The target is the heat shock protein Hsp20 from Hippea, or possibly one domain of it.

Target sequence: MSQAIREIVRLLLIEKGPLWEPPCDIFEHKGVFTIELEITDLDTNKLSININDGKKITITGVKHKTIFKSSNYLRAERFFGSFKKQLDLPCSVRLKNIDYSDGILKITLIKE

Starting nanobody, numbered sequentially along the chain: QVQLQESGGGLVQAGGSLRLSCAASGTLGRIIAEGWYRQAPGKEREFVATIYGGIVAEYADSVKGRFTISRDNAKNTVYLQMNSLKPEDTAVYYCAVRDEANDNDNGEFPYWGQGTQVTVSS

Every structure and outcome here is computed, not measured, with each effect inferred by comparing predicted interfaces.

## Variant 1

The edits are R30→N, G53→N, E58→Y and N104→H, and the predicted outcome is a gain of affinity. In CDR2, N53 replaces a glancing contact with hydrogen bonds to target N97 and the I98 backbone. Y58 covers target I49 and L95, greasy residues that suit a ring better than a charge. These gains probably outweigh losing R30's salt bridge to target D99 and N104's backbone bond to target K96. This variant becomes the parent.

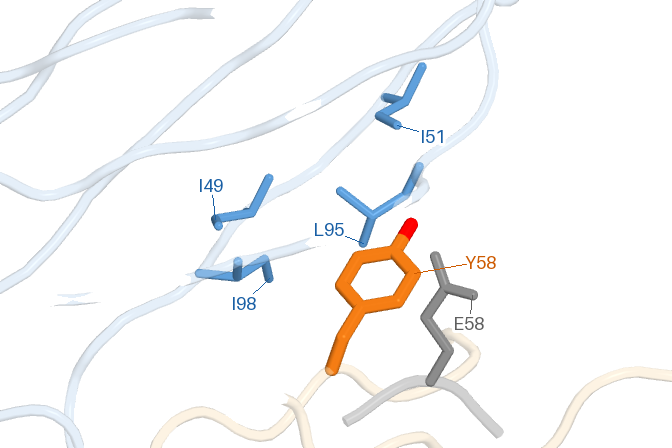
E58→Y near target I49, I51, L95 and I98, with the old side chain gray, the new one orange and target residues blue. These views use one predicted model apiece and draw its polar contacts as dashes; the text counts only contacts that most of the models share.

## Variant 2

With Y52→F and D103→Y, predicted affinity worsens sharply. No reliable complex emerges. In the parent, Y52 lies across target residues 95–98, and D103 in CDR3 pairs with target K96. Losing either the hydroxyl or the charge could be responsible. The parent stays.

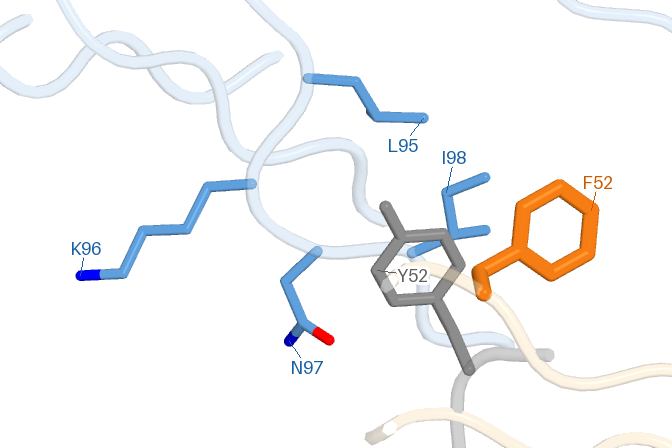
Y52→F beside target L95, K96, N97 and I98.

## Variant 3

A57→G and Y58→L make for a much better predicted binder. Where alanine had no lasting contact, G57 forms a backbone-to-backbone hydrogen bond with target T44. L58 settles against target L47 and I98, leaving tyrosine's partners I49 and L95, and binder Y59 gains a hydrogen bond to target N45. The smaller residues may together let CDR2 approach this target loop. Both edits carry forward into the new parent.

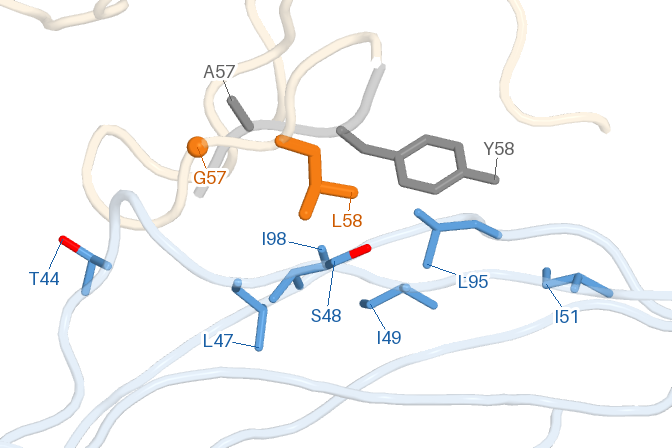
Y58→L and A57→G near target T44, L47, I49, L95 and I98.

## Variant 4

For Y52→S, V56→P, L58→P and Y59→L, the prediction is a large loss of affinity, with no trustworthy pose. Serine cannot replace Y52's broad surface, and leucine cannot make Y59's side-chain hydrogen bond. The prolines may also distort the backbone around G57. The parent stands.

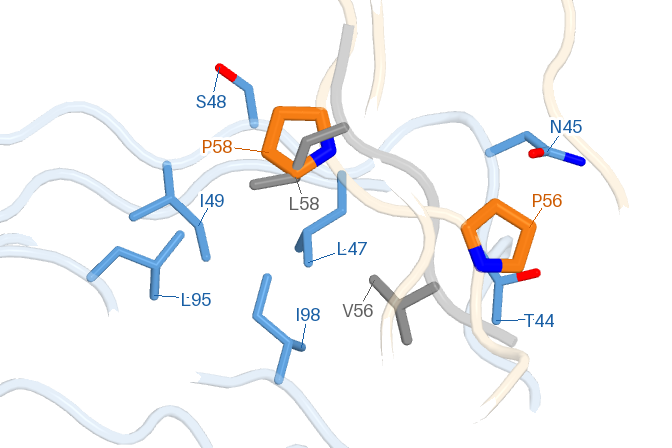
L58→P and V56→P, overlaid on the parent's pose, near target T44, L47 and I98.

## Variant 5

After I55→F and N106→G, modelled affinity falls steeply. Both positions keep their backbone bonds, 55 to target T44 and 106 to target R94, but F55 leans on target Y100 instead of T44. The contacts do not explain so large a drop. Neither edit is kept.

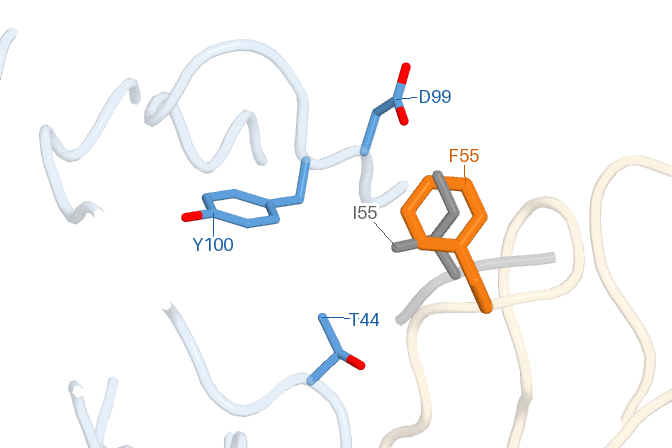
I55→F near target T44, D99 and Y100.

## Variant 6

Y52→H, L58→N, N106→G and E108→D give a worse predicted binder. H52 keeps tyrosine's partners and adds a bond to the target K96 backbone, while D108 grazes target R94. However, polar N58 gives up leucine's contacts with target L47 and I98, and the backbone bonds from binder I55 and G57 to target T44 disappear. A loosened CDR2 is a plausible cause, and the parent remains.

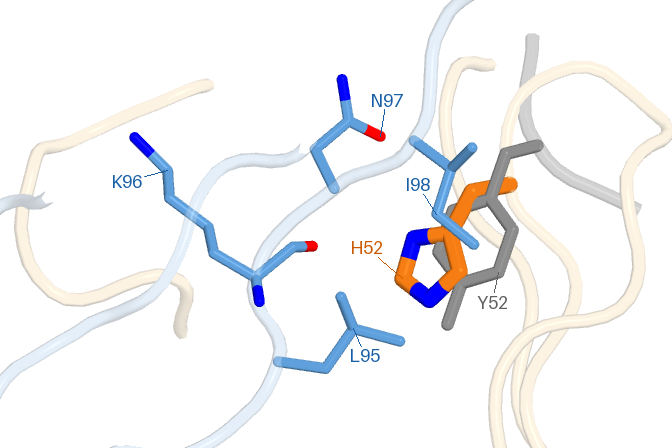
Y52→H beside target L95, K96, N97 and I98.

## Variant 7

D103→E and E108→G bring essentially no predicted change in affinity. E103 trades the salt bridge with target K96 for a backbone hydrogen bond to the same residue, and position 108 has no persistent contact either way. The salt bridge therefore seems replaceable. The parent is retained.

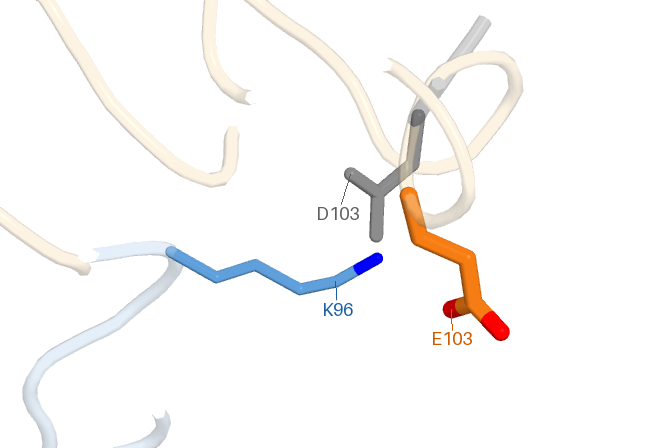
D103→E beside target K96.

## Variant 8

With Y59→V and D105→Y, expected affinity is much worse, and the binder cannot be placed reliably. Valine lacks Y59's reach and hydroxyl for engaging target N45. D105 only brushed target I110, but a bulky ring there could also be disruptive. The parent holds.

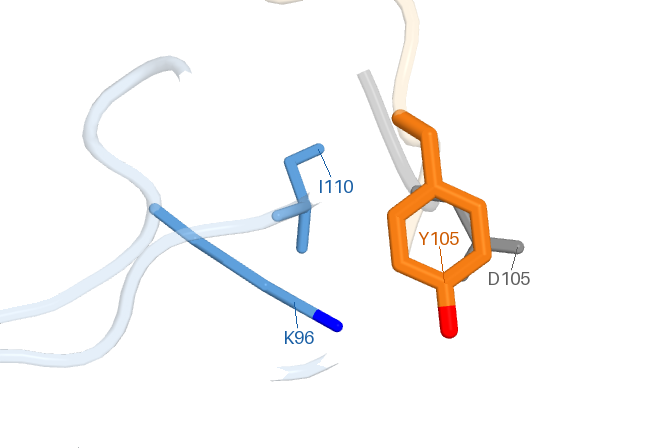
D105→Y, overlaid on the parent's pose, near target K96 and I110.

## Variant 9

Y52→R and Y59→W yield a far poorer predicted binder, with no dependable pose. Arginine brings a charge to where Y52 meets hydrophobic target L95 and I98. Tryptophan stays aromatic but may fit poorly against target N45. Both edits are dropped.

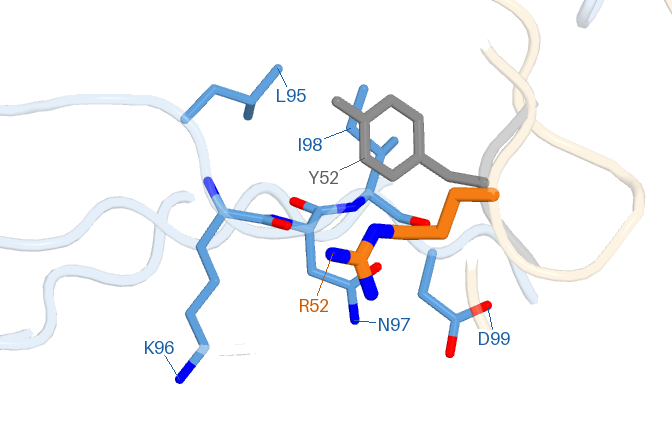
Y52→R, overlaid on the parent's pose, near target residues 95–99.

## Variant 10

For Y59→I and R98→L, a loss of affinity is predicted. Neither new residue holds onto the target, so Y59's bond to target N45 and the bond from R98, in CDR3, to the target K96 backbone both go. The backbone bonds to target T44 vanish too. New nonpolar contacts, including binder L58 with target I51, apparently cannot compensate, and the parent stays.

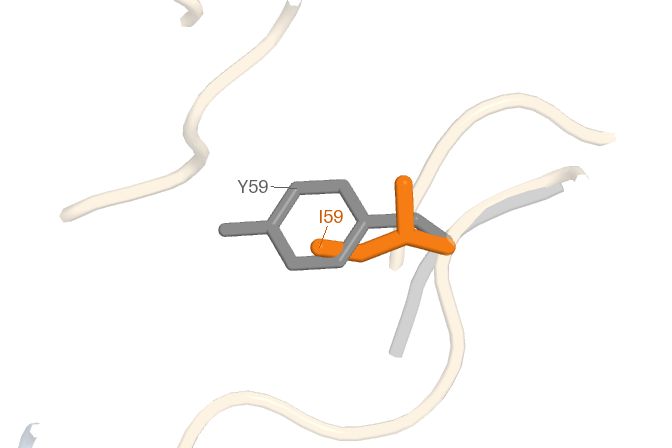
Y59→I, with the parent overlaid on the variant's pose and no target residue close enough to draw.

## Variant 11

With I32→L, N53→G, L58→E and R98→Y, computed affinity drops heavily. No credible complex forms. Glycine removes the amide that engaged target N97 and I98, and glutamate puts a charge against target L47 and I98. The edits also alter I32's contact in CDR1 with target N97 and R98's bond to target K96, so the cause is unresolved. None is kept.

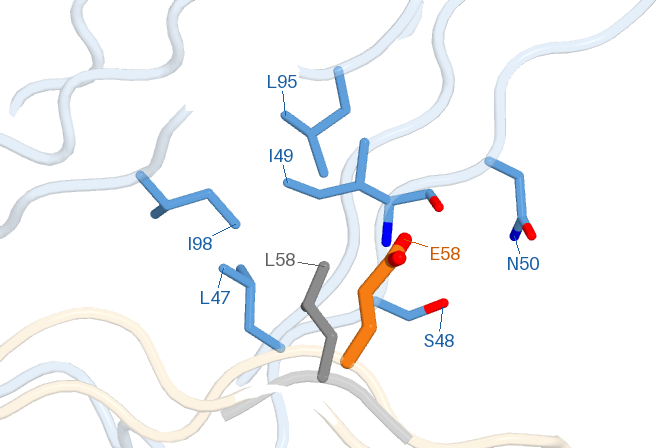
L58→E, overlaid on the parent's pose, near target L47, I49, L95 and I98.

## Variant 12

Y52→L, G57→M, Y59→P and E108→D make a much weaker predicted binder whose placement is uncertain. Both CDR2 tyrosines lose their rings, and methionine adds bulk where G57 meets the target T44 backbone. Any of these could unseat the loop. The parent continues.

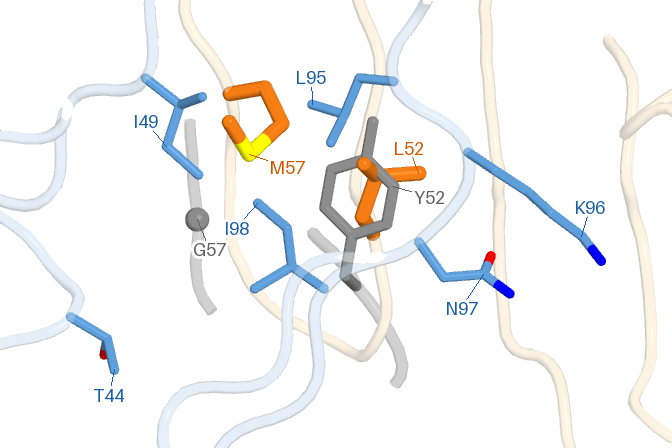
Y52→L and G57→M near target T44, I49 and residues 95–98.

## Variant 13

N53→M, I55→S, G57→M and L58→V bring a large predicted loss of affinity and no convincing pose. Methionine cannot reproduce N53's hydrogen bonding, while S55 and V58 offer less surface to target T44 and L47, respectively. Even with both tyrosines intact, CDR2 seems sensitive. The parent is unchanged.

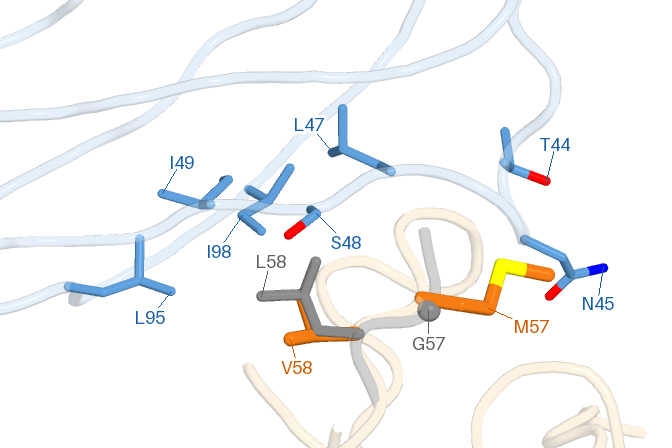
L58→V and G57→M, overlaid on the parent's pose, near target T44, L47 and I98.

## Variant 14

After Y52→H, G57→K, N106→G and E108→D, predicted affinity is far lower, with no reliable placement. Variant 6 shares three of these edits and still docks, but has G57 and N58. That casts suspicion on lysine crowding target T44, without proving it. The parent stands.

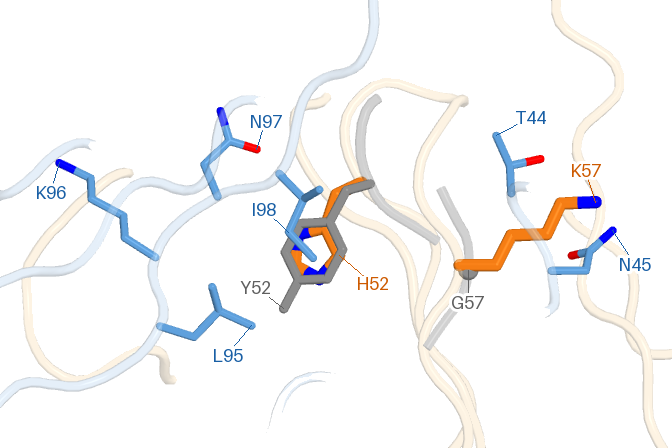
Y52→H and G57→K, overlaid on the parent's pose, near target T44, N45 and residues 95–98.

## Variant 15

Y52→F, N53→K, Y59→F and R98→L are expected to make a far worse binder. The complex is poorly defined. Both rings survive without their hydroxyls, while the side chains that bonded to target K96, N97 and I98 are replaced. Aromatic shape alone seems insufficient, and the edits are discarded.

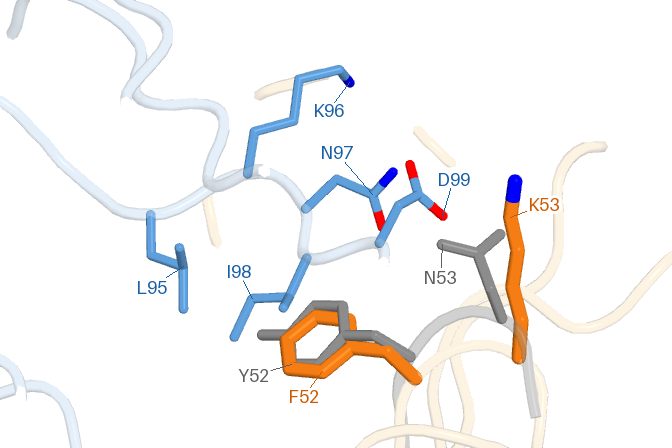
Y52→F and N53→K near target residues 95–99.

## Variant 16

For V56→R and D105→V, the predicted outcome is a major loss of affinity, without a dependable pose. V56 rests against target I98, where a long, charged arginine probably fits badly. The loss of D105's charge may also contribute. The parent remains.

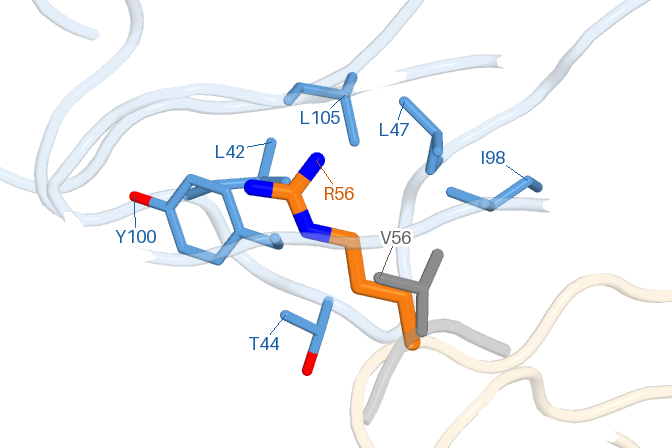
V56→R, overlaid on the parent's pose, near target T44, L47, I98 and Y100.

## Variant 17

With I32→L and Y52→I, modelled affinity worsens greatly. L32 only skims target N97, where isoleucine sat firmly. I52 still touches target residues 95–98, but the binder shifts. It gains nonpolar contacts yet loses N53's bond to target N97 and the backbone bonds to target T44, suggesting that precise positioning matters more than extra greasy contact. Neither edit is kept.

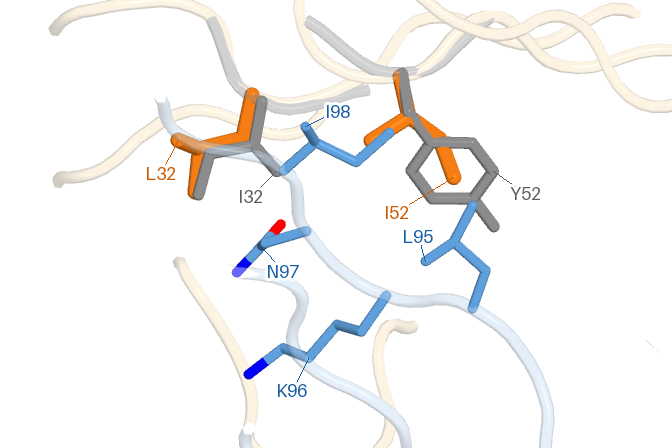
Y52→I and I32→L near target residues 95–98, with the parent overlaid on the variant's pose.

## What the predictions favor

The best design is variant 3, predicted to bind far better than the start through a confidently modelled interface. It carries R30→N, G53→N, A57→G, E58→L and N104→H.

Final sequence: QVQLQESGGGLVQAGGSLRLSCAASGTLGNIIAEGWYRQAPGKEREFVATIYNGIVGLYADSVKGRFTISRDNAKNTVYLQMNSLKPEDTAVYYCAVRDEANDHDNGEFPYWGQGTQVTVSS

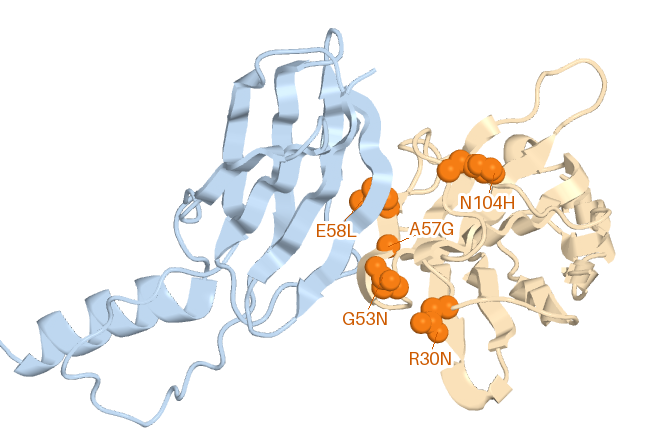
The final complex, with the target pale blue, the binder pale orange and side chains that differ from the start as orange spheres.

Because edits always came in groups, individual preferences are inferences. CDR2 carries most of the interface. The predictions favor tyrosine at binder position 52 across target L95, N97 and I98, and a small amide at 53 to bond with N97 and I98. They favor aliphatic residues at 55, 56 and 58 against target T44, L47 and I98, glycine at 57 beside the T44 backbone, and tyrosine at 59 for N45.

Around this core, binder I32 supports target N97, framework K64 bonds to target S48, and R98 and N106 hold target K96 and R94 through backbone hydrogen bonds. Position 103 appears to accept either acidic residue opposite K96.

The predictions argue against replacing either CDR2 tyrosine, adding bulk at 57, putting charge or proline at 56 or 58, and trading hydrogen bonds for more nonpolar contact.